# Editing a minibinder against an Actinoplanes anti-sigma factor

The target is an anti-sigma regulatory factor (Ser/Thr protein kinase) from Actinoplanes, possibly a single domain of the full protein.

Target sequence: MTPEITRDFTRADLPTLRTEVERFGTAQGLVGVALYRFVAAVHELATNAIRHGGGAGHLHLRHSATGLRCRVTDHGPGFPAPGRDLTPPDRHALNGRGLWYVRNVATSLHITSDRSGTSVTVTMPG

Starting minibinder, 64 residues: MRIIYDLVKKGNGTFEALIPNEYAREIIEELVKEAYEVADELDLTLSIDIVKKGDNVFLKIILQ

Structure prediction before any mutation:
């Protein structure tokens, strides 16, 4: 039996999702700054999926012996094809505002991306 | 200079580096930007790992 949450979300779900994530972190023993950092990191991954990944995402949270793991998956476009004239601000790359924060607080960050979507997995101490 | 592109053209889609924390933000941002550009240009799947290693950051980029 492994503690975990699996759930789809859209922008309208973000406030409820934040509460669910906070309850999960608390149930796994996080308090104070550690809890805050965990909730903030998950929120940043979720907002990046909404903002840059087509408006919806899928969240998987798990706590195991190696720490707290968060995966957010979306089905938005990857990087624009060559020849597109306007490149929007970075979406899932580290120089995006949200993912810079996640990199600073996480033990590890893993990204996979292609034309069918992007998956971001973060591991944090816990 | 396009380090990731050159590696892929030589048939090696893997880049690895251990980067001191003080340079990590700028170096990783530039390499990841190139990796996304190359993956899009060549229609490849991109995988990026960034792992804290004490005073360093381990970066691994795979294009397939």
């Amino acid at each position: 039996m492994t503690p975990e949450i699996t759930r789809d979300f859209t922008r309208a779900d973000l406030p409820t999702l934040r509460t669910e994530v906070e309850r999960f972190g608390t149930a796994q023993g996080l308090v104070g700054v550690a809890l805050y950092r965990f909730v903030a990191a998950v929120h940043e991954l979720a907002t990046n999926a909404i903002r840059h990944g087509g408006g919806a995402g899928h969240l998987h949270l798990r706590h195991s012996a190696t720490g707290l793991r968060c995966r957010v998956t979306d089905h938005g476009p990857g990087f624009p094809a060559p020849g597109r004239d306007l490149t929007p601000p970075d979406r899932h790359a580290l120089n995006g505002r949200g993912l810079w924060y996640v990199r600073n607080v996480a033990t590890s960050l893993h990204i996979t991306s292609d034309r069918s979507g992007t998956s971001v997995t973060v591991t944090m101490p816990g | 200079m396009r380090i990731i592109y050159d590696l892929v053209k030589k048939g090696n889609g893997t880049f690895e580096a251990l980067i001191p924390n003080e340079y990590a933000r700028e170096i990783i941002e530039e390499l990841v930007k190139e990796a996304y550009e190359v993956a899009d240009e060549l229609d490849l799947t991109l995988s990026i790992d960034i792992v804290k290693k004490g005073d360093n950051v381990f970066l691994k980029i795979i294009l397939q």

The site centers on a target strand, T107 to D114, and the helix before it, which carries L99, W100 and R103. The binder's second strand pairs with the target strand through backbone hydrogen bonds from L46, I48, I50 and K52. Its second helix starts out lying across target W100, A93 to N95, F79 and P80.

All structures and outcomes here come from computational prediction and assessment of the interface, not from measurement. Each variant is built on, and compared with, the best design so far, called the template.

## 1. D40E

D40E leaves predicted binding about where it was. Binder D40, on the second helix, rests against target P80, and the longer glutamate reaches F79 as well. The charge is the same, and the added contact brings no clear benefit, so the template keeps D40.

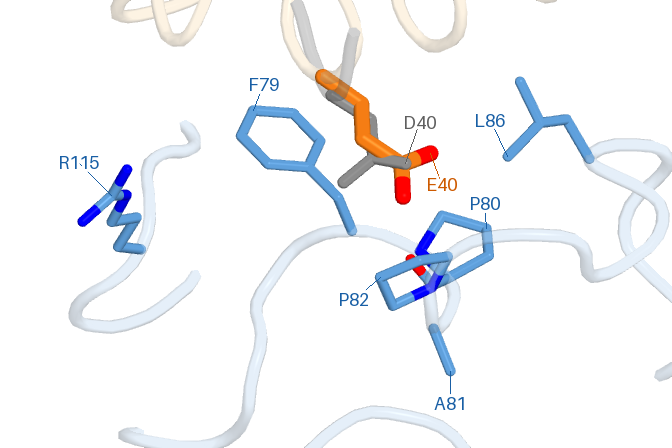
D40E near target F79 and P80, with the old side chain in gray, the new one in orange and target residues in blue. These views use one predicted model apiece and draw its polar contacts as dashes; the discussion ignores those that don't recur across predictions.

## 2. K52E

The K52E variant is expected to be a weaker binder. On the binder's second strand, K52 lies against target A106 and hydrogen-bonds to the backbone of N104 and A106. Glutamate preserves only the strand pairing with T107, although binder I28 picks up W100. Backbone carbonyls at the end of a helix suit a positive hydrogen-bond donor, a role an acid cannot fill, which probably explains the loss. K52 stays.

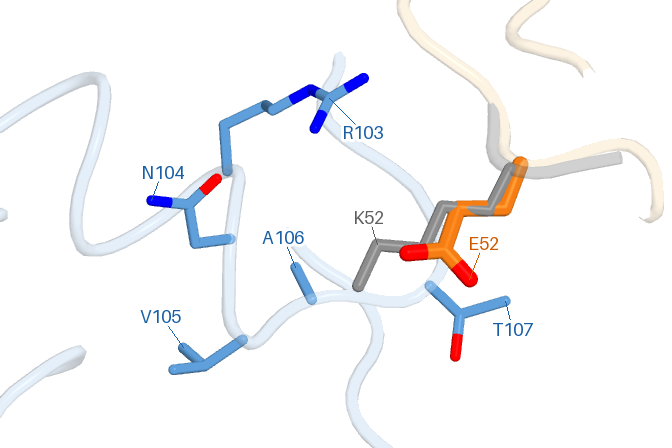
K52E beside target N104, A106 and T107.

## 3. D43G/V51N

The calculation disfavors D43G/V51N. Binder D43, in a loop, lies against target R115 and forms a salt bridge with it, whereas glycine hardly reaches the arginine. On the strand, V51 sits against target S108, and asparagine only grazes T107 and S108. Either the lost charge pair or the loss of a strand-friendly valine could be responsible. Neither edit is kept.

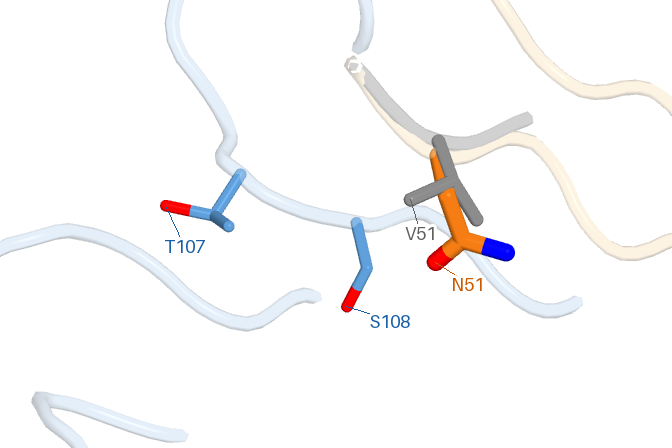
V51N opposite target T107 and S108.

## 4. I48F

With I48F, the design is expected to be a much weaker binder. This strand position keeps its backbone hydrogen bonds to target H110 and I111, the new ring presses on I111, and binder S47 gains a hydrogen bond to T112. The contacts alone do not explain the drop. A rigid ring may fit poorly where isoleucine sits, and I48 remains.

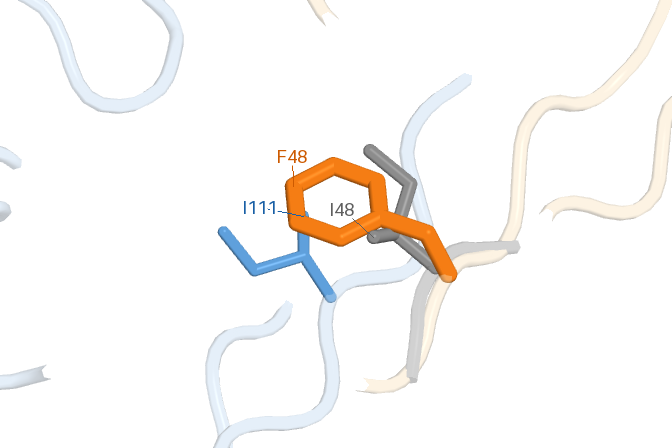
I48F next to target I111.

## 5. D40R

D40R makes no appreciable difference to the calculation. Like glutamate before it, arginine extends this helix position's contact from target P80 to F79. Opposite charges give the same result, suggesting that charge matters little here. The template is unchanged.

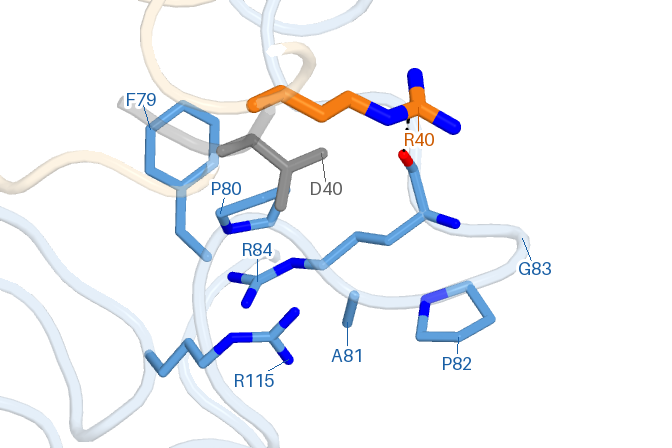
D40R alongside target F79 to R84 and R115.

## 6. R25E/E29L

R25E/E29L is expected to be a stronger binder. Both positions lie on the binder's second helix. Residue 25 rests on target W100 before and after, while residue 29 trades glutamate's contact with N95 for leucine's with G96 and L99. Binder A24 and I28 also settle onto W100, and V32 onto L99.

Leucine plausibly suits this nonpolar patch, and removing an arginine may ease the approach to target R103, but the two contributions cannot be separated. This variant becomes the template.

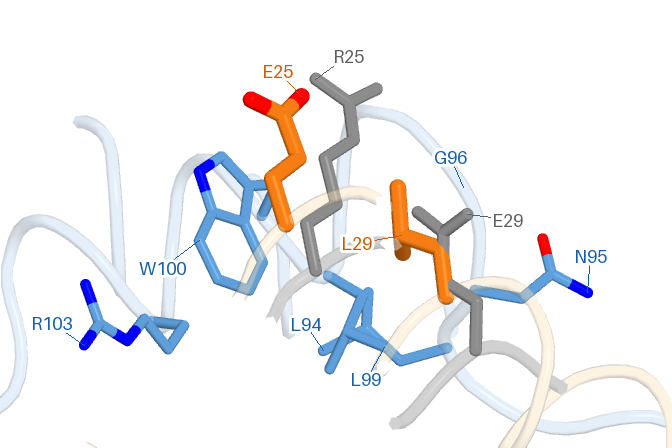
R25E/E29L facing target N95, G96, L99, W100 and R103.

## 7. A39E/I50A

The calculation strongly disfavors A39E/I50A. Binder A39, on the helix, has no consistent target contact. Glutamate there hydrogen-bonds to target H52 and T118 but comes close to the like-charged D74. On the strand, A50 keeps the backbone pairing with L109 and loses isoleucine's packing against it.

The binder shifts, gaining contacts through Y36 and L42 while A24 and I28 leave target W100 and T45 leaves D114. Repulsion, lost nonpolar bulk or both may be at work. Both edits are dropped.

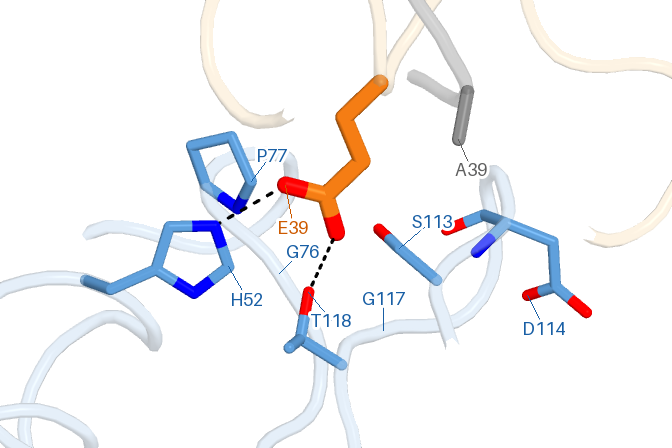
A39E near target H52, D114 and T118, with the old binder laid onto the new pose.

## 8. S47T

S47T is favored by the calculation. Serine and threonine at this strand position both make only glancing contact with target H110, I111 and T112, and binder I48 loses its backbone hydrogen bond to H110. The contacts offer no explanation for the gain, though threonine's preference for strands might steady the binder's pairing edge. T47 is carried forward.

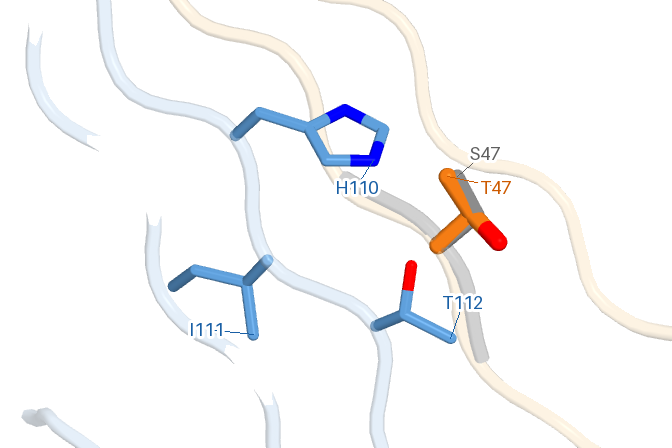
S47T across from target H110, I111 and T112.

## 9. D40E

On the updated template, D40E again leaves the prediction essentially level. Binder D40 now only brushes target R91 and R115, while glutamate lies against F79. Reaching that ring from this position still earns no clear advantage, and D40 stays.

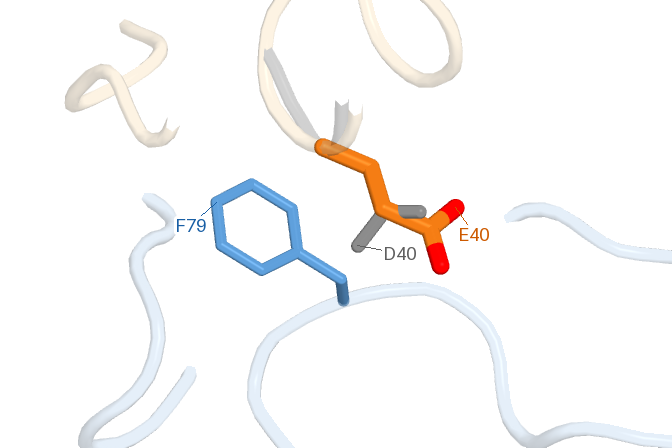
D40E by target F79, with the old binder laid onto the new pose.

## 10. I50W

A much weaker binder is expected from I50W. Binder I50 packs against target L109. Tryptophan retains the backbone pairing and spreads across R103 and A106 to L109, but the pose shifts: binder L29 loses G96 and L99, and V32 loses L99. The large ring seems to win its local contacts by displacing the helix. The template keeps I50.

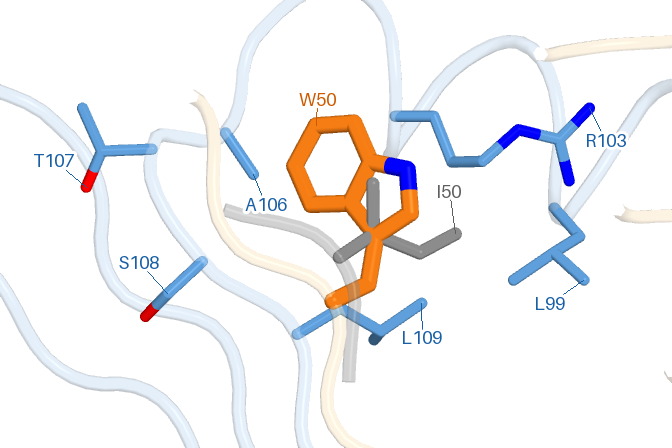
I50W among target L99, R103 and A106 to L109.

## 11. V57T

V57T yields what is expected to be a stronger binder. On the binder's third strand, V57 simply rests against target R103. Threonine has nearly the same shape, and its hydroxyl hydrogen-bonds to the arginine. Binder L29 also gains contact with W100. Giving a charged group a polar partner without adding bulk is the likely benefit, and T57 joins the template.

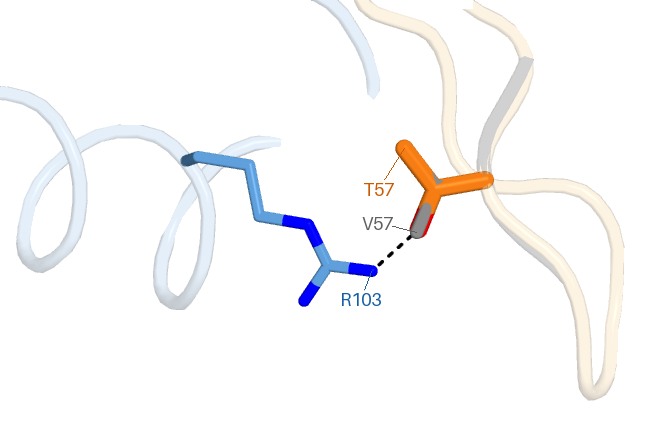
V57T beside target R103, with the old binder laid onto the new pose.

## 12. Y36L/I50R

Y36L/I50R is heavily disfavored by the calculation. In the template, binder Y36 on the helix skims target I111 and S113, and I50 pairs with and packs against L109. The variant cannot be placed reliably on the target, so its contacts are unknown. A long, charged side chain beside L109 is a plausible problem, but so is losing the tyrosine. Neither edit is adopted.

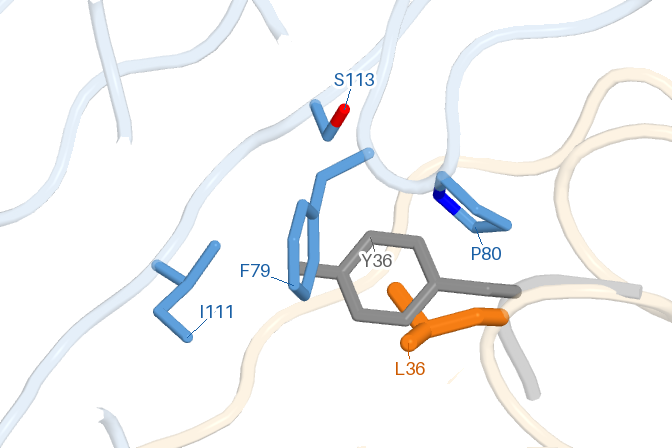
Y36L near target F79, P80, I111 and S113, with the variant laid onto the earlier design's pose.

## 13. L46H

The L46H variant is expected to bind more weakly. Binder L46 pairs with the backbone of target S113. Histidine maintains that pairing and adds contact with H92 and S113, while binder T47 meets T112. These additions do not account for the decline. Perhaps leucine supports the binder's own packing better than a polar ring does. L46 is retained.

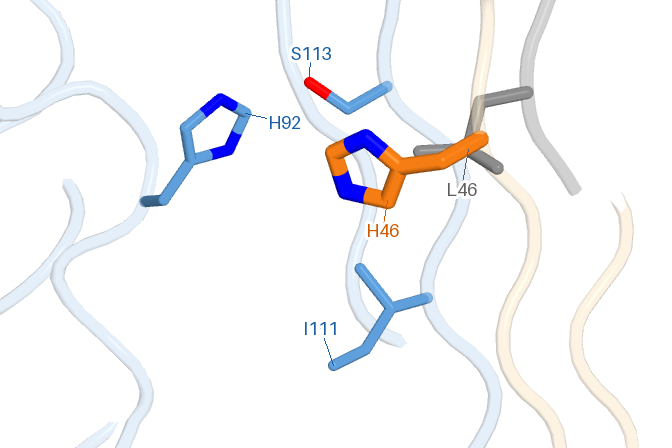
L46H close to target H92, I111 and S113.

## 14. D49L

The calculation neither favors nor disfavors D49L. Binder D49, on the strand, lies against target H110 and hydrogen-bonds to it. Leucine gives up the bond but stays against the ring, which binder T47 now touches too. Nonpolar contact may make up for the polar one. With no clear gain, the template keeps D49.

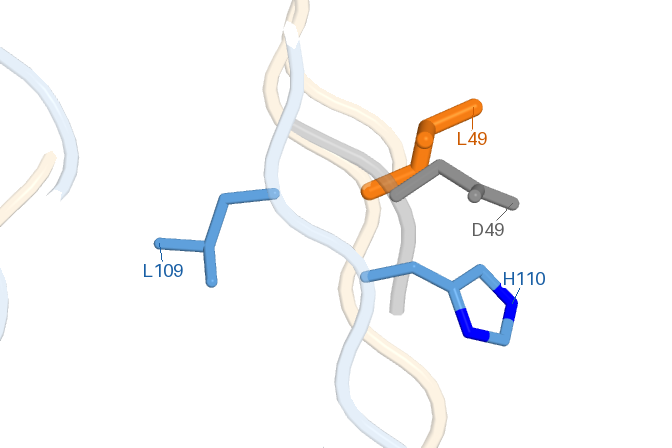
D49L opposite target L109 and H110.

## 15. E25D/Y36A

E25D/Y36A is disfavored by the calculation. Binder E25 rests on target W100, whereas the shorter aspartate forms a salt bridge with R103 instead. A36 touches F79, in place of tyrosine's light contact with I111 and S113.

The pose shifts, bringing binder I28 and I50 against R103. A24 and I28 leave W100, and binder N21 loses a hydrogen bond to R103. The salt bridge apparently does not repay these losses, though either edit could have caused them. Both are set aside.

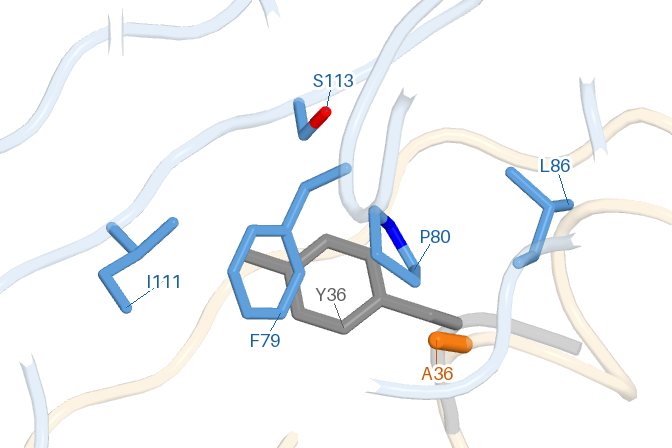
Y36A near target F79, P80, I111 and S113.

## 16. L46F/I48A

L46F/I48A is expected to be a far weaker binder. Both strand positions keep their backbone pairing. F46 adds contact with target S113, but A48 loses the packing that I48 has against I111 in this template. On the binder's helix, A24 and I28 come off W100, and L29 comes off G96.

Redistributing bulk along the strand may disturb how the helix sits, although the blame cannot be assigned to one edit. The template stands.

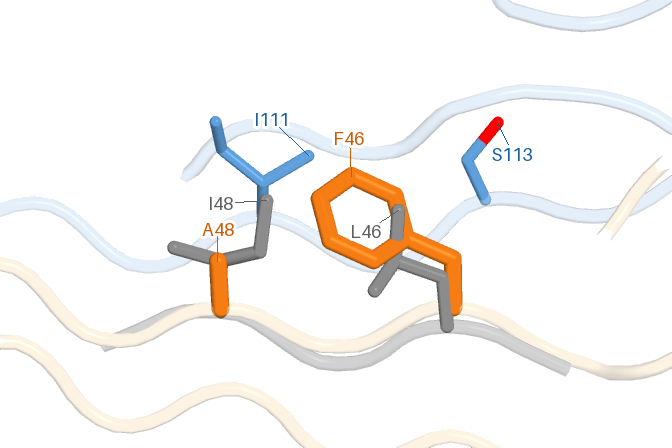
L46F/I48A facing target I111 and S113.

## 17. Y36V

The calculation disfavors Y36V by a wide margin. Binder Y36 has only slight contact with target I111 and S113, and valine has no lasting contact at all. Binder I50 gains R103, but N21 loses its hydrogen bond to R103, A24 leaves W100 and I48 leaves I111.

Such scattered effects suggest that tyrosine helps position the helix and strand, consistent with the poorer predictions for the paired edits containing L36 or A36. Y36 stays.

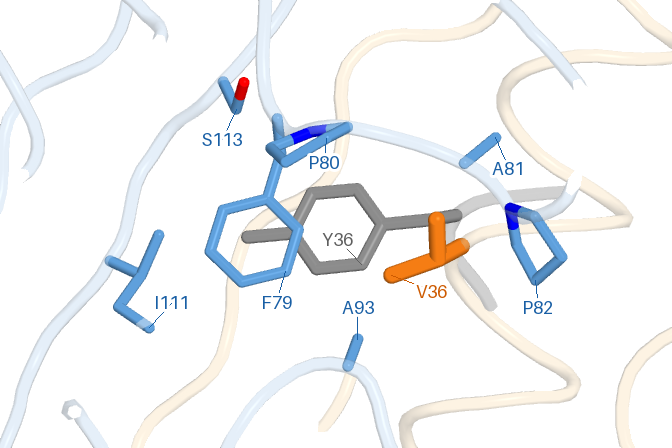
Y36V near target F79, P80, A93, I111 and S113.

## 18. E25W

E25W is expected to make a much weaker binder. Where binder E25 lies on target W100, tryptophan lies against L99 and R103. Binder A24 and I28 lose W100, and the hydrogen bond from N21 to R103 disappears. The bulky ring probably disrupts the helix's fit around W100, and it also removes a negative charge near R103. E25 is kept.

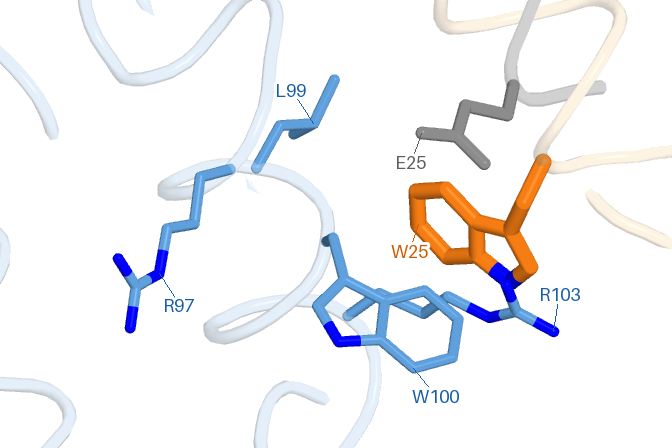
E25W among target R97, L99, W100 and R103.

## The resulting design

The best design is the template from variant 11, carrying R25E/E29L/S47T/V57T. The calculation strongly favors it over the starting design and predicts its interface with confidence.

Final sequence: MRIIYDLVKKGNGTFEALIPNEYAEEIILELVKEAYEVADELDLTLTIDIVKKGDNTFLKIILQ

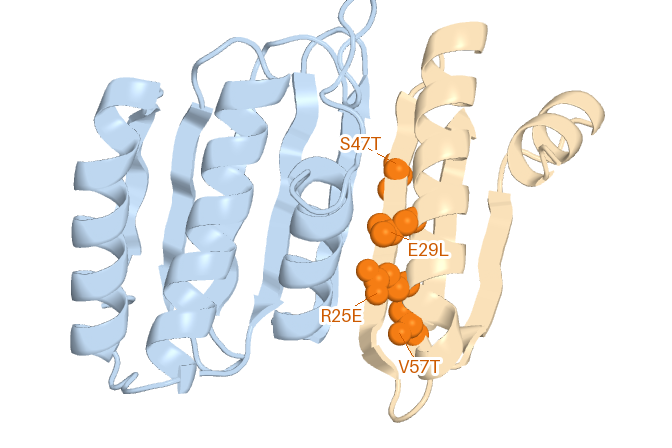
The whole final complex, with the target in pale blue, the binder in pale orange and the side chains that differ from the start as orange spheres.

## What this target wants from a binder

The predictions favor a binder strand that pairs with target T107, L109, I111 and S113 through positions 52, 50, 48 and 46. Along it they prefer medium-sized aliphatic side chains: L46, I48 against I111 and I50 against L109. Position 52 suits lysine, which can donate hydrogen bonds to the N104 and A106 backbone, and position 47 does better with threonine than serine.

On the binder's helix, the favored arrangement places A24, E25, I28 and L29 around target W100, with L29 also on G96 and V32 on L99. E25 and L29 are supported as a pair. Tyrosine is preferred at 36 despite its slight direct contact.

Target R103 suits small polar partners, with T57 the isolated example and N21 also bonding to it. Binder D43, paired with R115, and V51, against S108, are worth retaining, though they were only changed together. Position 40 tolerates either charge, and 49 accepts aspartate or leucine.

The predictions argue against rings at 25, 46, 48 and 50, an acid at 52 and smaller side chains at 36. Shrinking 48 or 50 also looks risky, on the evidence of paired edits. Above all, they give little reward for new local contacts that come at the cost of the helix's seat on L99 and W100.